# Fitting a minibinder to gamma-glutamylcyclotransferase

This site on gamma-glutamylcyclotransferase from Asteroidea, the sea stars, poses a mixed chemical problem. A pocket lined with aromatic rings and polar backbone groups lies beside a rim of charged and greasy side chains. A binder must cover the nonpolar surfaces while replacing the hydrogen bonds that water would otherwise supply. All structures and outcomes here are computed predictions, with no affinity measurements behind them.

The target sequence: MSFLYFAYGSNLLRERIHISNPSAVFVAAAKLNNYRLGFCIKPEWKENLTRWRGGAGTIVKSEGDSVWGVVWKLDSTDLESLDKQEGVHEGVYRRLEHLQVTAATSQSILECISYQFKDPFFVKPSPYYLKVIKMGALQNNLPEEYRRYLDSIEDNGYSGPLPVFDEIMRNVKL

The starting binder, 82 residues long: SDELLVAELKKYSIKELEKALKIADKNGLKNSPAYKVIRDEILEAIKEKKESGDDSGISGLSDEEILKMIKNLVKQYDFGFV

In silico complex, binder last:
Amino acid sequence: MSFLYFAYGSNLLRERIHISNPSAVFVAAAKLNNYRLGFCIKPEWKENLTRWRGGAGTIVKSEGDSVWGVVWKLDSTDLESLDKQEGVHEGVYRRLEHLQVTAATSQSILECISYQFKDPFFVKPSPYYLKVIKMGALQNNLPEEYRRYLDSIEDNGYSGPLPVFDEIMRNVKL
Amino acid sequence: SDELLVAELKKYSIKELEKALKIADKNGLKNSPAYKVIRDEILEAIKEKKESGDDSGISGLSDEEILKMIKNLVKQYDFGFV
Repeated sequence: MSFLYFAYGSNLLRERIHISNPSAVFVAAAKLNNYRLGFCIKPEWKENLTRWRGGAGTIVKSEGDSVWGVVWKLDSTDLESLDKQEGVHEGVYRRLEHLQVTAATSQSILECISYQFKDPFFVKPSPYYLKVIKMGALQNNLPEEYRRYLDSIEDNGYSGPLPVFDEIMRNVKL
Repeated sequence: SDELLVAELKKYSIKELEKALKIADKNGLKNSPAYKVIRDEILEAIKEKKESGDDSGISGLSDEEILKMIKNLVKQYDFGFV
């Protein structure tokens, strides 16, 4: 038994998602219409205490905008692992069900789960988070126009240690 | 070390920070990568408070309150892959 998962943040990168969910298999690059990419924390959080030292990714309803991402196929046993990763039971992200995305190559509609941050306070992402997103976007051949858009996103300039980034980079082959 | 996290932790007394390490270990957090980061910063906060002679701060917390504080810090660290 398996399900489809639409990733748009650090889980775009195979080496990142495989740390937590090694069953993940690439299905398609895909477009989510009428949403935009955002970066956020909870209003009461301290930005510098978060895993990425900056805003975490989210998607926000936005007529006429779109978000590109990757559809992964996962074993159904991984659903609880994903919910834990995103703090669904703690009210950090909510799981979106029946999200419809358009596969880049086939143009078919795929029905996926994804995650949306609850009660966001928008802040800039760290350069490290953006780098992982950009690496995943390149790795999965997301459209050049979208990759240029990702390059335009302003980061918060954090340049200190980031253990989560170091772990990911150890898994990226040269 | 994370200077801002250390400053937040220094709001607690040395006694409470030392209790936090013991309580986290007893509650199975020692294998959490996020907790390992928090643990190192607790140790740095204790070190800095001792070096400055700072014996002040939030005190008298129950074990449950301290565990909640640690879990809240870990929670902020453990999300946002998507």

The binder's C-terminal tail reaches into the pocket, while its helices 1 and 4 meet the rim. Every replacement is made in the binder, and each design is compared with the current lead, initially the starting sequence.

## The tail and the end of helix 4

What does V82T do at the tip of the tail? The valine rests against target Y8, G57, E86 and Y93, and its backbone hydrogen-bonds to Y5, Y8, G9 and E86. The design is level with the current lead by the score and is not kept. Its pose is too uncertain to describe. Threonine has nearly the shape of valine, which may explain the tie.

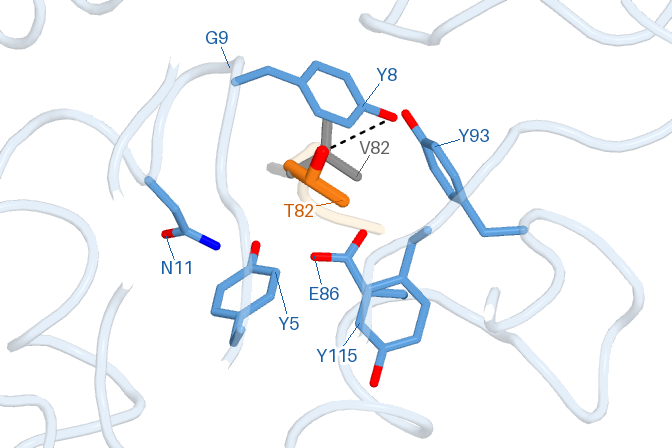
V82T near target Y5, Y8, G9, E86 and Y93, with the old side chain gray, the new one orange and target residues blue. These views use one predicted model apiece and draw its polar contacts as dashes; the text follows the consensus of the predictions, so the two can differ.

How do Q76L and F79Q fare together? Binder Q76 touches target W45, and binder F79 lies against both W45 and V92. By the score, the pair is inferior. The model cannot place this design reliably. A branched leucine may fit poorly at 76, or a polar amide may be unwelcome on the greasy patch beside 79, but the effects cannot be separated.

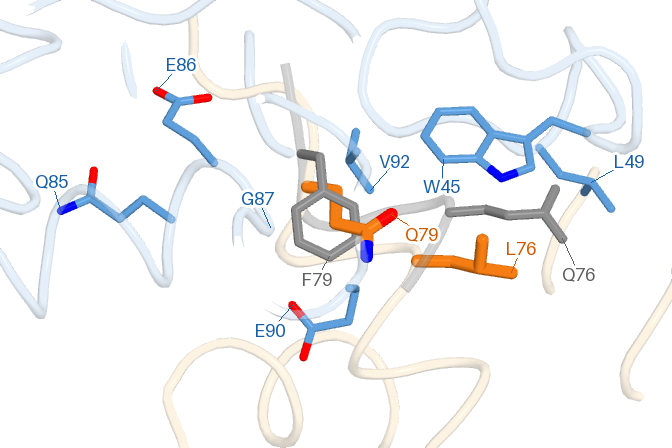
Q76L and F79Q, with target W45, L49, E90 and V92.

What happens when F81Y adds a hydroxyl to the tail? The phenylalanine contacts target R16, R51, W52, Q85 and V164, while its backbone bonds to S10, E86 and Y129. The score is essentially unchanged, and the current lead stays. No dependable pose emerges, so what the hydroxyl does is unknown.

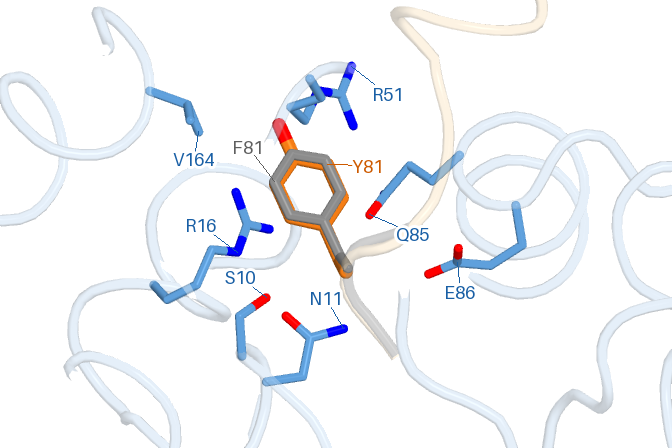
F81Y among target S10, R16, R51, Q85 and V164.

And Q76M on its own? The glutamine's only steady partner is target W45. This design also ties by the score and is set aside. Methionine keeps the W45 contact, reaches target L49 and forms a backbone hydrogen bond with R51. Its flexible, unbranched chain seems to suit the surface, though the added contacts bring no clear gain.

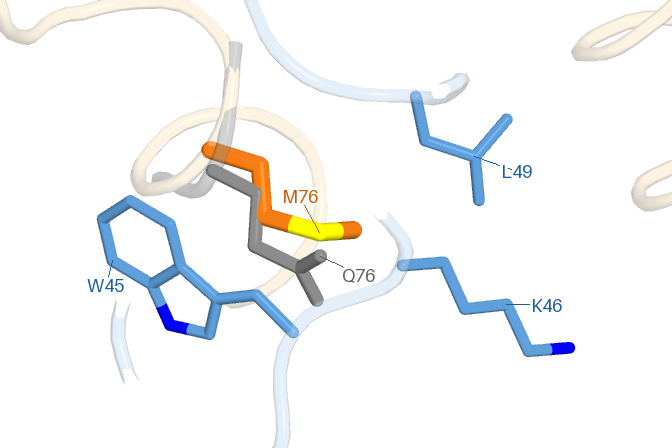
Q76M beside target W45, K46 and L49.

## The rim and an outlying loop

What comes of lengthening an acid with D78E? The aspartate, in helix 4, forms a salt bridge with target R51. The design is superior by the score and becomes the current lead.

The salt bridge is gone, however. E78 bonds to R51 through its backbone and sits near the like charge of target E90. Elsewhere, binder E8 settles against target K46 and L49, while binder Y77 leaves L49, T50 and R53. The benefit may come from this reseating along the rim, since the glutamate's own contacts do not explain it.

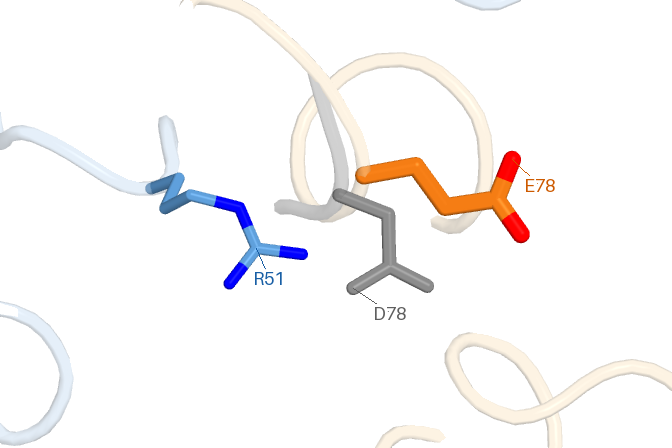
D78E next to target R51.

Does S32K matter? The serine lies in a binder loop with no lasting target contact. The score hardly moves, and the replacement is dropped. Lysine finds no steady partner either, although binder Y77 now leans on target R51. Position 32 probably lies too far from the interface to have much influence.

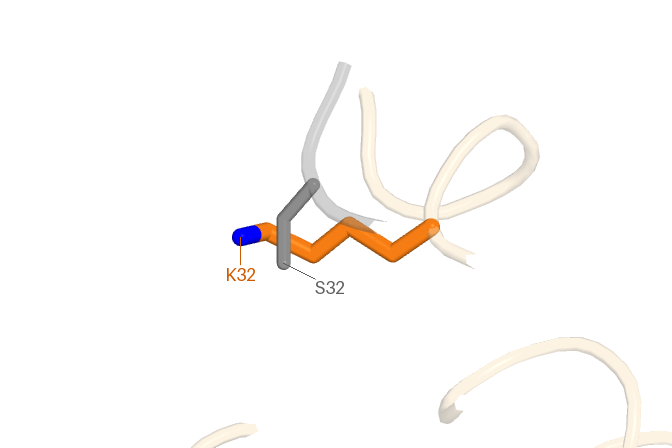
S32K, with no target residue close enough to be drawn.

What is the effect of E8S in helix 1? The binder's glutamate forms a salt bridge with target K46 and also lies against L49. Serine proves inferior by the score. The resulting pose is unreliable, but a short, neutral side chain would be expected to give up both the charge pairing and the reach across the rim.

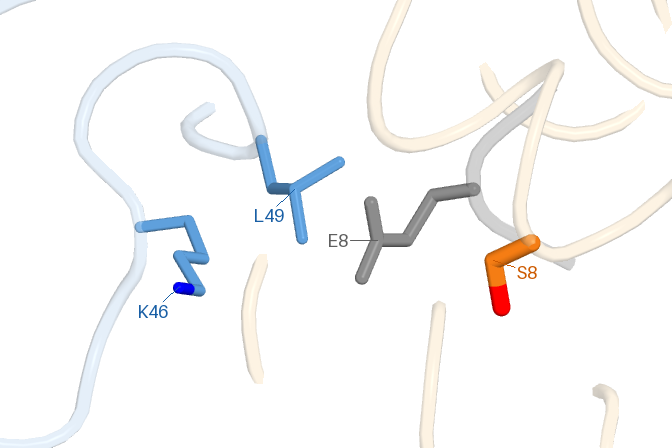
E8S facing target K46 and L49.

How does Q76Y compare? In the current lead, the glutamine touches target W45, donates a hydrogen bond to the backbone of K46, and pairs its own backbone with that of R51. The score marks the tyrosine design as inferior. Its placement is uncertain. A rigid ring may be harder to accommodate here than the slender chains of glutamine and methionine.

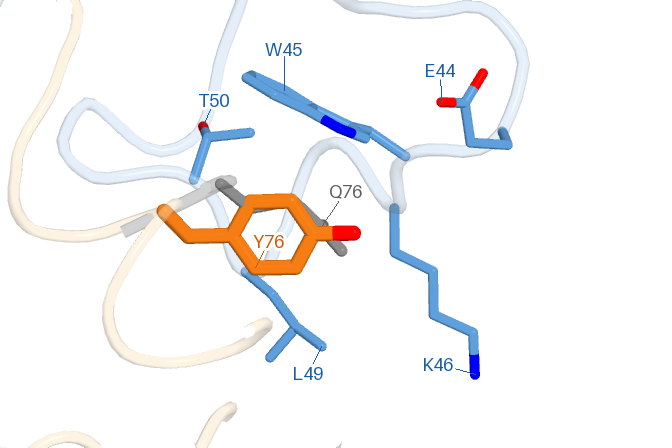
Q76Y near target W45, K46, L49 and T50.

## The pocket entrance and its neighbours

What if Q76M is combined with F81M? Binder Q76 has the same contacts with target W45, K46 and R51. Binder F81 lies against target R16, R51 and W52, with backbone bonds to S10 and Y129. The combination is on a par with the current lead by the score and is not adopted.

M76 again covers target W45 and L49. M81 keeps R16, R51 and S10, loses W52 and Y129, and gains a backbone bond to N11. The ring at 81 appears dispensable, though opposing effects of the two replacements could cancel.

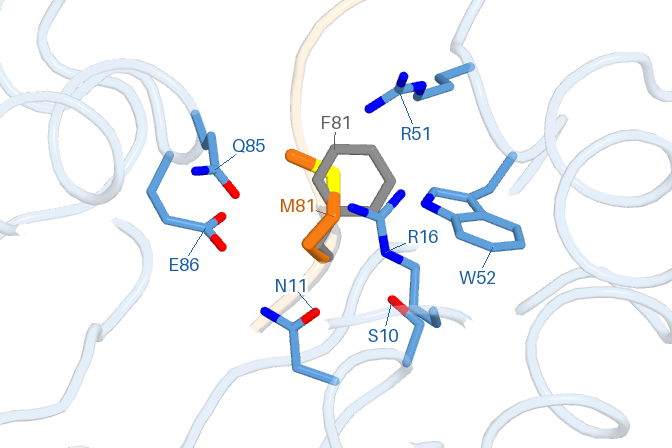
F81M with target S10, N11, R16, R51 and W52.

How does the same position respond to F81N? The ring being replaced sits among target R16, R51 and W52. By the score there is little difference, so phenylalanine remains. Asparagine hydrogen-bonds to both arginines, and its backbone bonds to target S10, E86 and Y129. Arginine offers both a flat surface and hydrogen-bond donors, which may be why aromatic, aliphatic and polar residues all do similarly here.

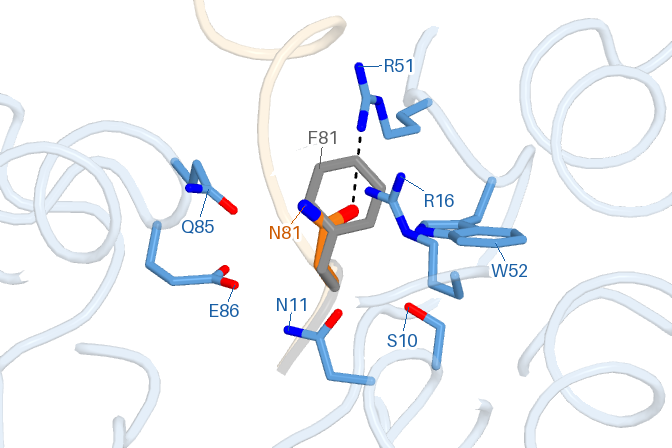
F81N with target S10, R16, R51 and E86.

Where does Q76M lead when paired with F79A? Binder Q76 contacts target W45, K46 and R51, while binder F79 spans W45, V92 and Y93. This design is superior by the score, and both replacements pass into the current lead.

M76 lies along target W45, L49 and T50 and keeps the backbone bond to R51, whereas A79 touches only W45. Binder G80 gains backbone bonds to target S10 and Y93, and binder Y77 rests on R51. In exchange, binder F81 loses W52 and Y129, and binder E8 sits less closely against K46. Removing the ring may let the tail settle differently. The earlier ties with Q76M point toward the alanine, but F79A is never tested alone.

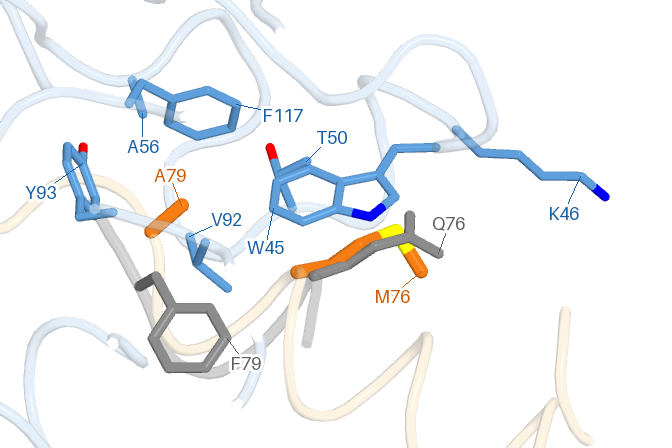
Q76M and F79A, with target W45, T50, V92 and Y93.

What follows from E8D together with G80R? Binder E8 pairs with target K46 and touches L49. Binder G80 uses its backbone to bond with target S10, W52, Y93 and Y129. The design is far inferior by the score, and no trustworthy pose is found. Arginine may crowd the closely held glycine site and bring positive charge near target R16, while aspartate may fall short of K46. Neither can be blamed individually.

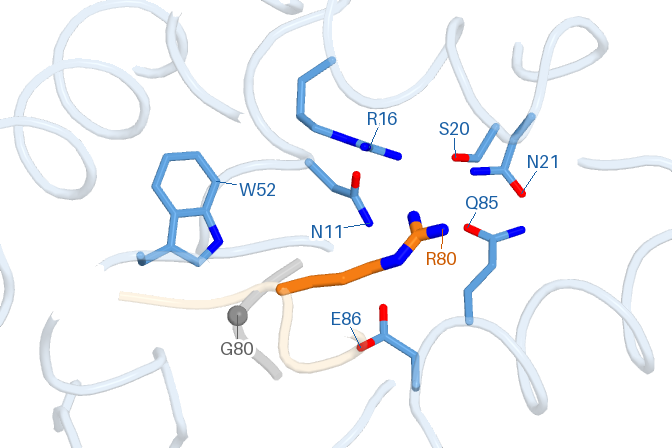
G80R, laid onto the earlier design's pose, near target N11, R16, W52 and E86.

## The L49 and R51 surface and the pocket interior

What does M76V change? The methionine stretches across target W45, L49 and T50, with its backbone bonded to R51. Valine is inferior by the score, and its contacts cannot be established. It is short, branches close to the backbone and is less at home in a helix. The result fits a preference at 76 for long, unbranched side chains.

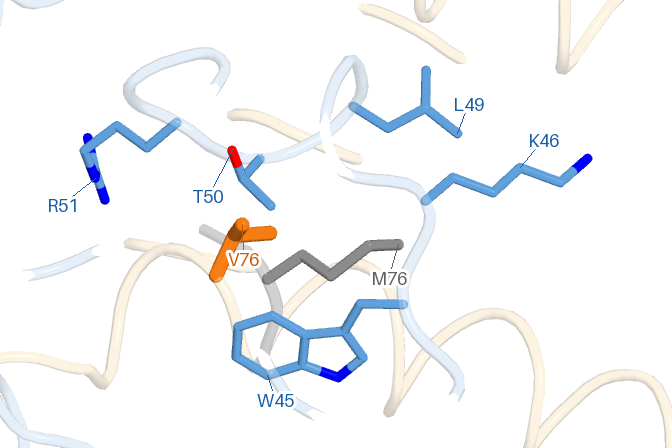
M76V, laid onto the earlier design's pose, beside target W45, L49, T50 and R51.

How does Y77Q fare next door? The tyrosine leans on target R51 and bonds to it through the backbone. By the score, this design is far superior, and it takes over as the current lead.

Glutamine preserves both R51 interactions and adds a hydrogen bond to the backbone of target L49. Binder L5 now touches L49 and binder F81 gains a backbone bond to target N11, while binder G80 loses its bond to W52. The slimmer amide probably satisfies a backbone carbonyl and leaves helix 1 room to approach the rim.

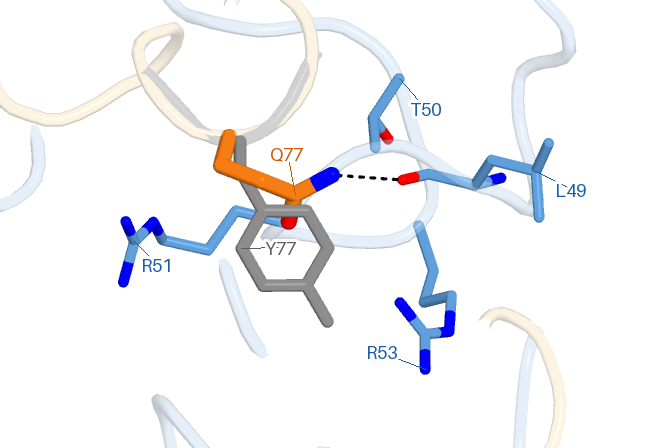
Y77Q with target L49, T50, R51 and R53.

What happens with V82L inside the pocket? The valine nestles against target Y8, G57 and Y93, with backbone bonds to Y5, Y8, G9 and E86. The leucine design is far inferior by the score.

L82 contacts target Y8, E86, Y93 and Y115, but its backbone leaves Y5, Y8 and G9 for S10 and N11. Binder G80 trades target S10 and Y93 for R16 and W52, and binder Q77 loses its backbone bond to R51. The larger side chain seems to push the tail out of register, a reading consistent with the tie for valine-sized threonine.

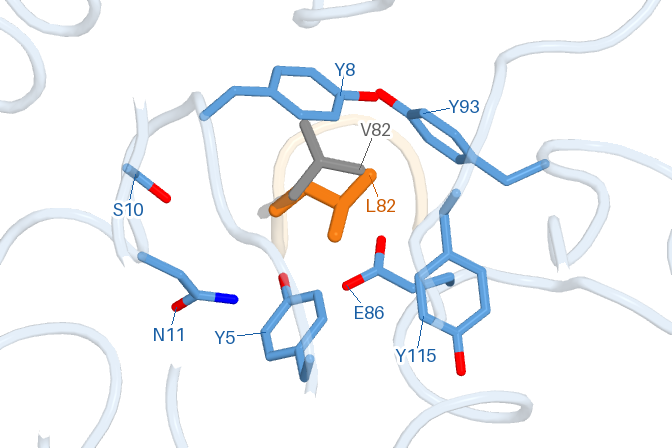
V82L among target Y5, Y8, S10, N11, Y93 and Y115.

## The whole interface

The best design carries Q76M, Y77Q, D78E and F79A. It is far superior to the start by the score, and its interface is predicted with confidence.

Its sequence: SDELLVAELKKYSIKELEKALKIADKNGLKNSPAYKVIRDEILEAIKEKKESGDDSGISGLSDEEILKMIKNLVKMQEAGFV

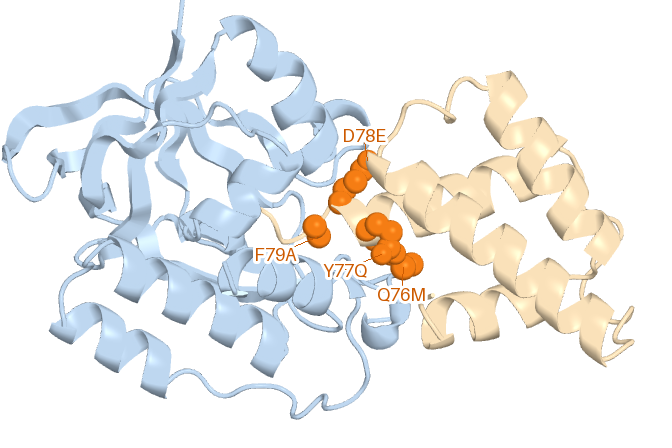
The final complex, with the target pale blue, the binder pale orange and side chains that differ from the start as orange spheres.

The predictions favor a tail whose backbone bonds to target Y5, Y8, G9, S10, N11, E86, Y93 and Y129. That means keeping glycine at binder position 80 and a valine-sized residue at 82, while 81 tolerates varied chemistry.

Along the rim, they favor a long, unbranched residue at binder position 76 against target W45 and L49, paired with alanine at 79. Glutamine at 77 reaches the L49 backbone, and glutamate at 8 pairs with target K46. Glutamate is also preferred to aspartate at 78, for reasons that remain unclear.

The changes to avoid are extra bulk at 82, branched or aromatic side chains at 76 and a short neutral residue at 8. Arginine at 80 is also suspect, although it is tested only alongside another replacement.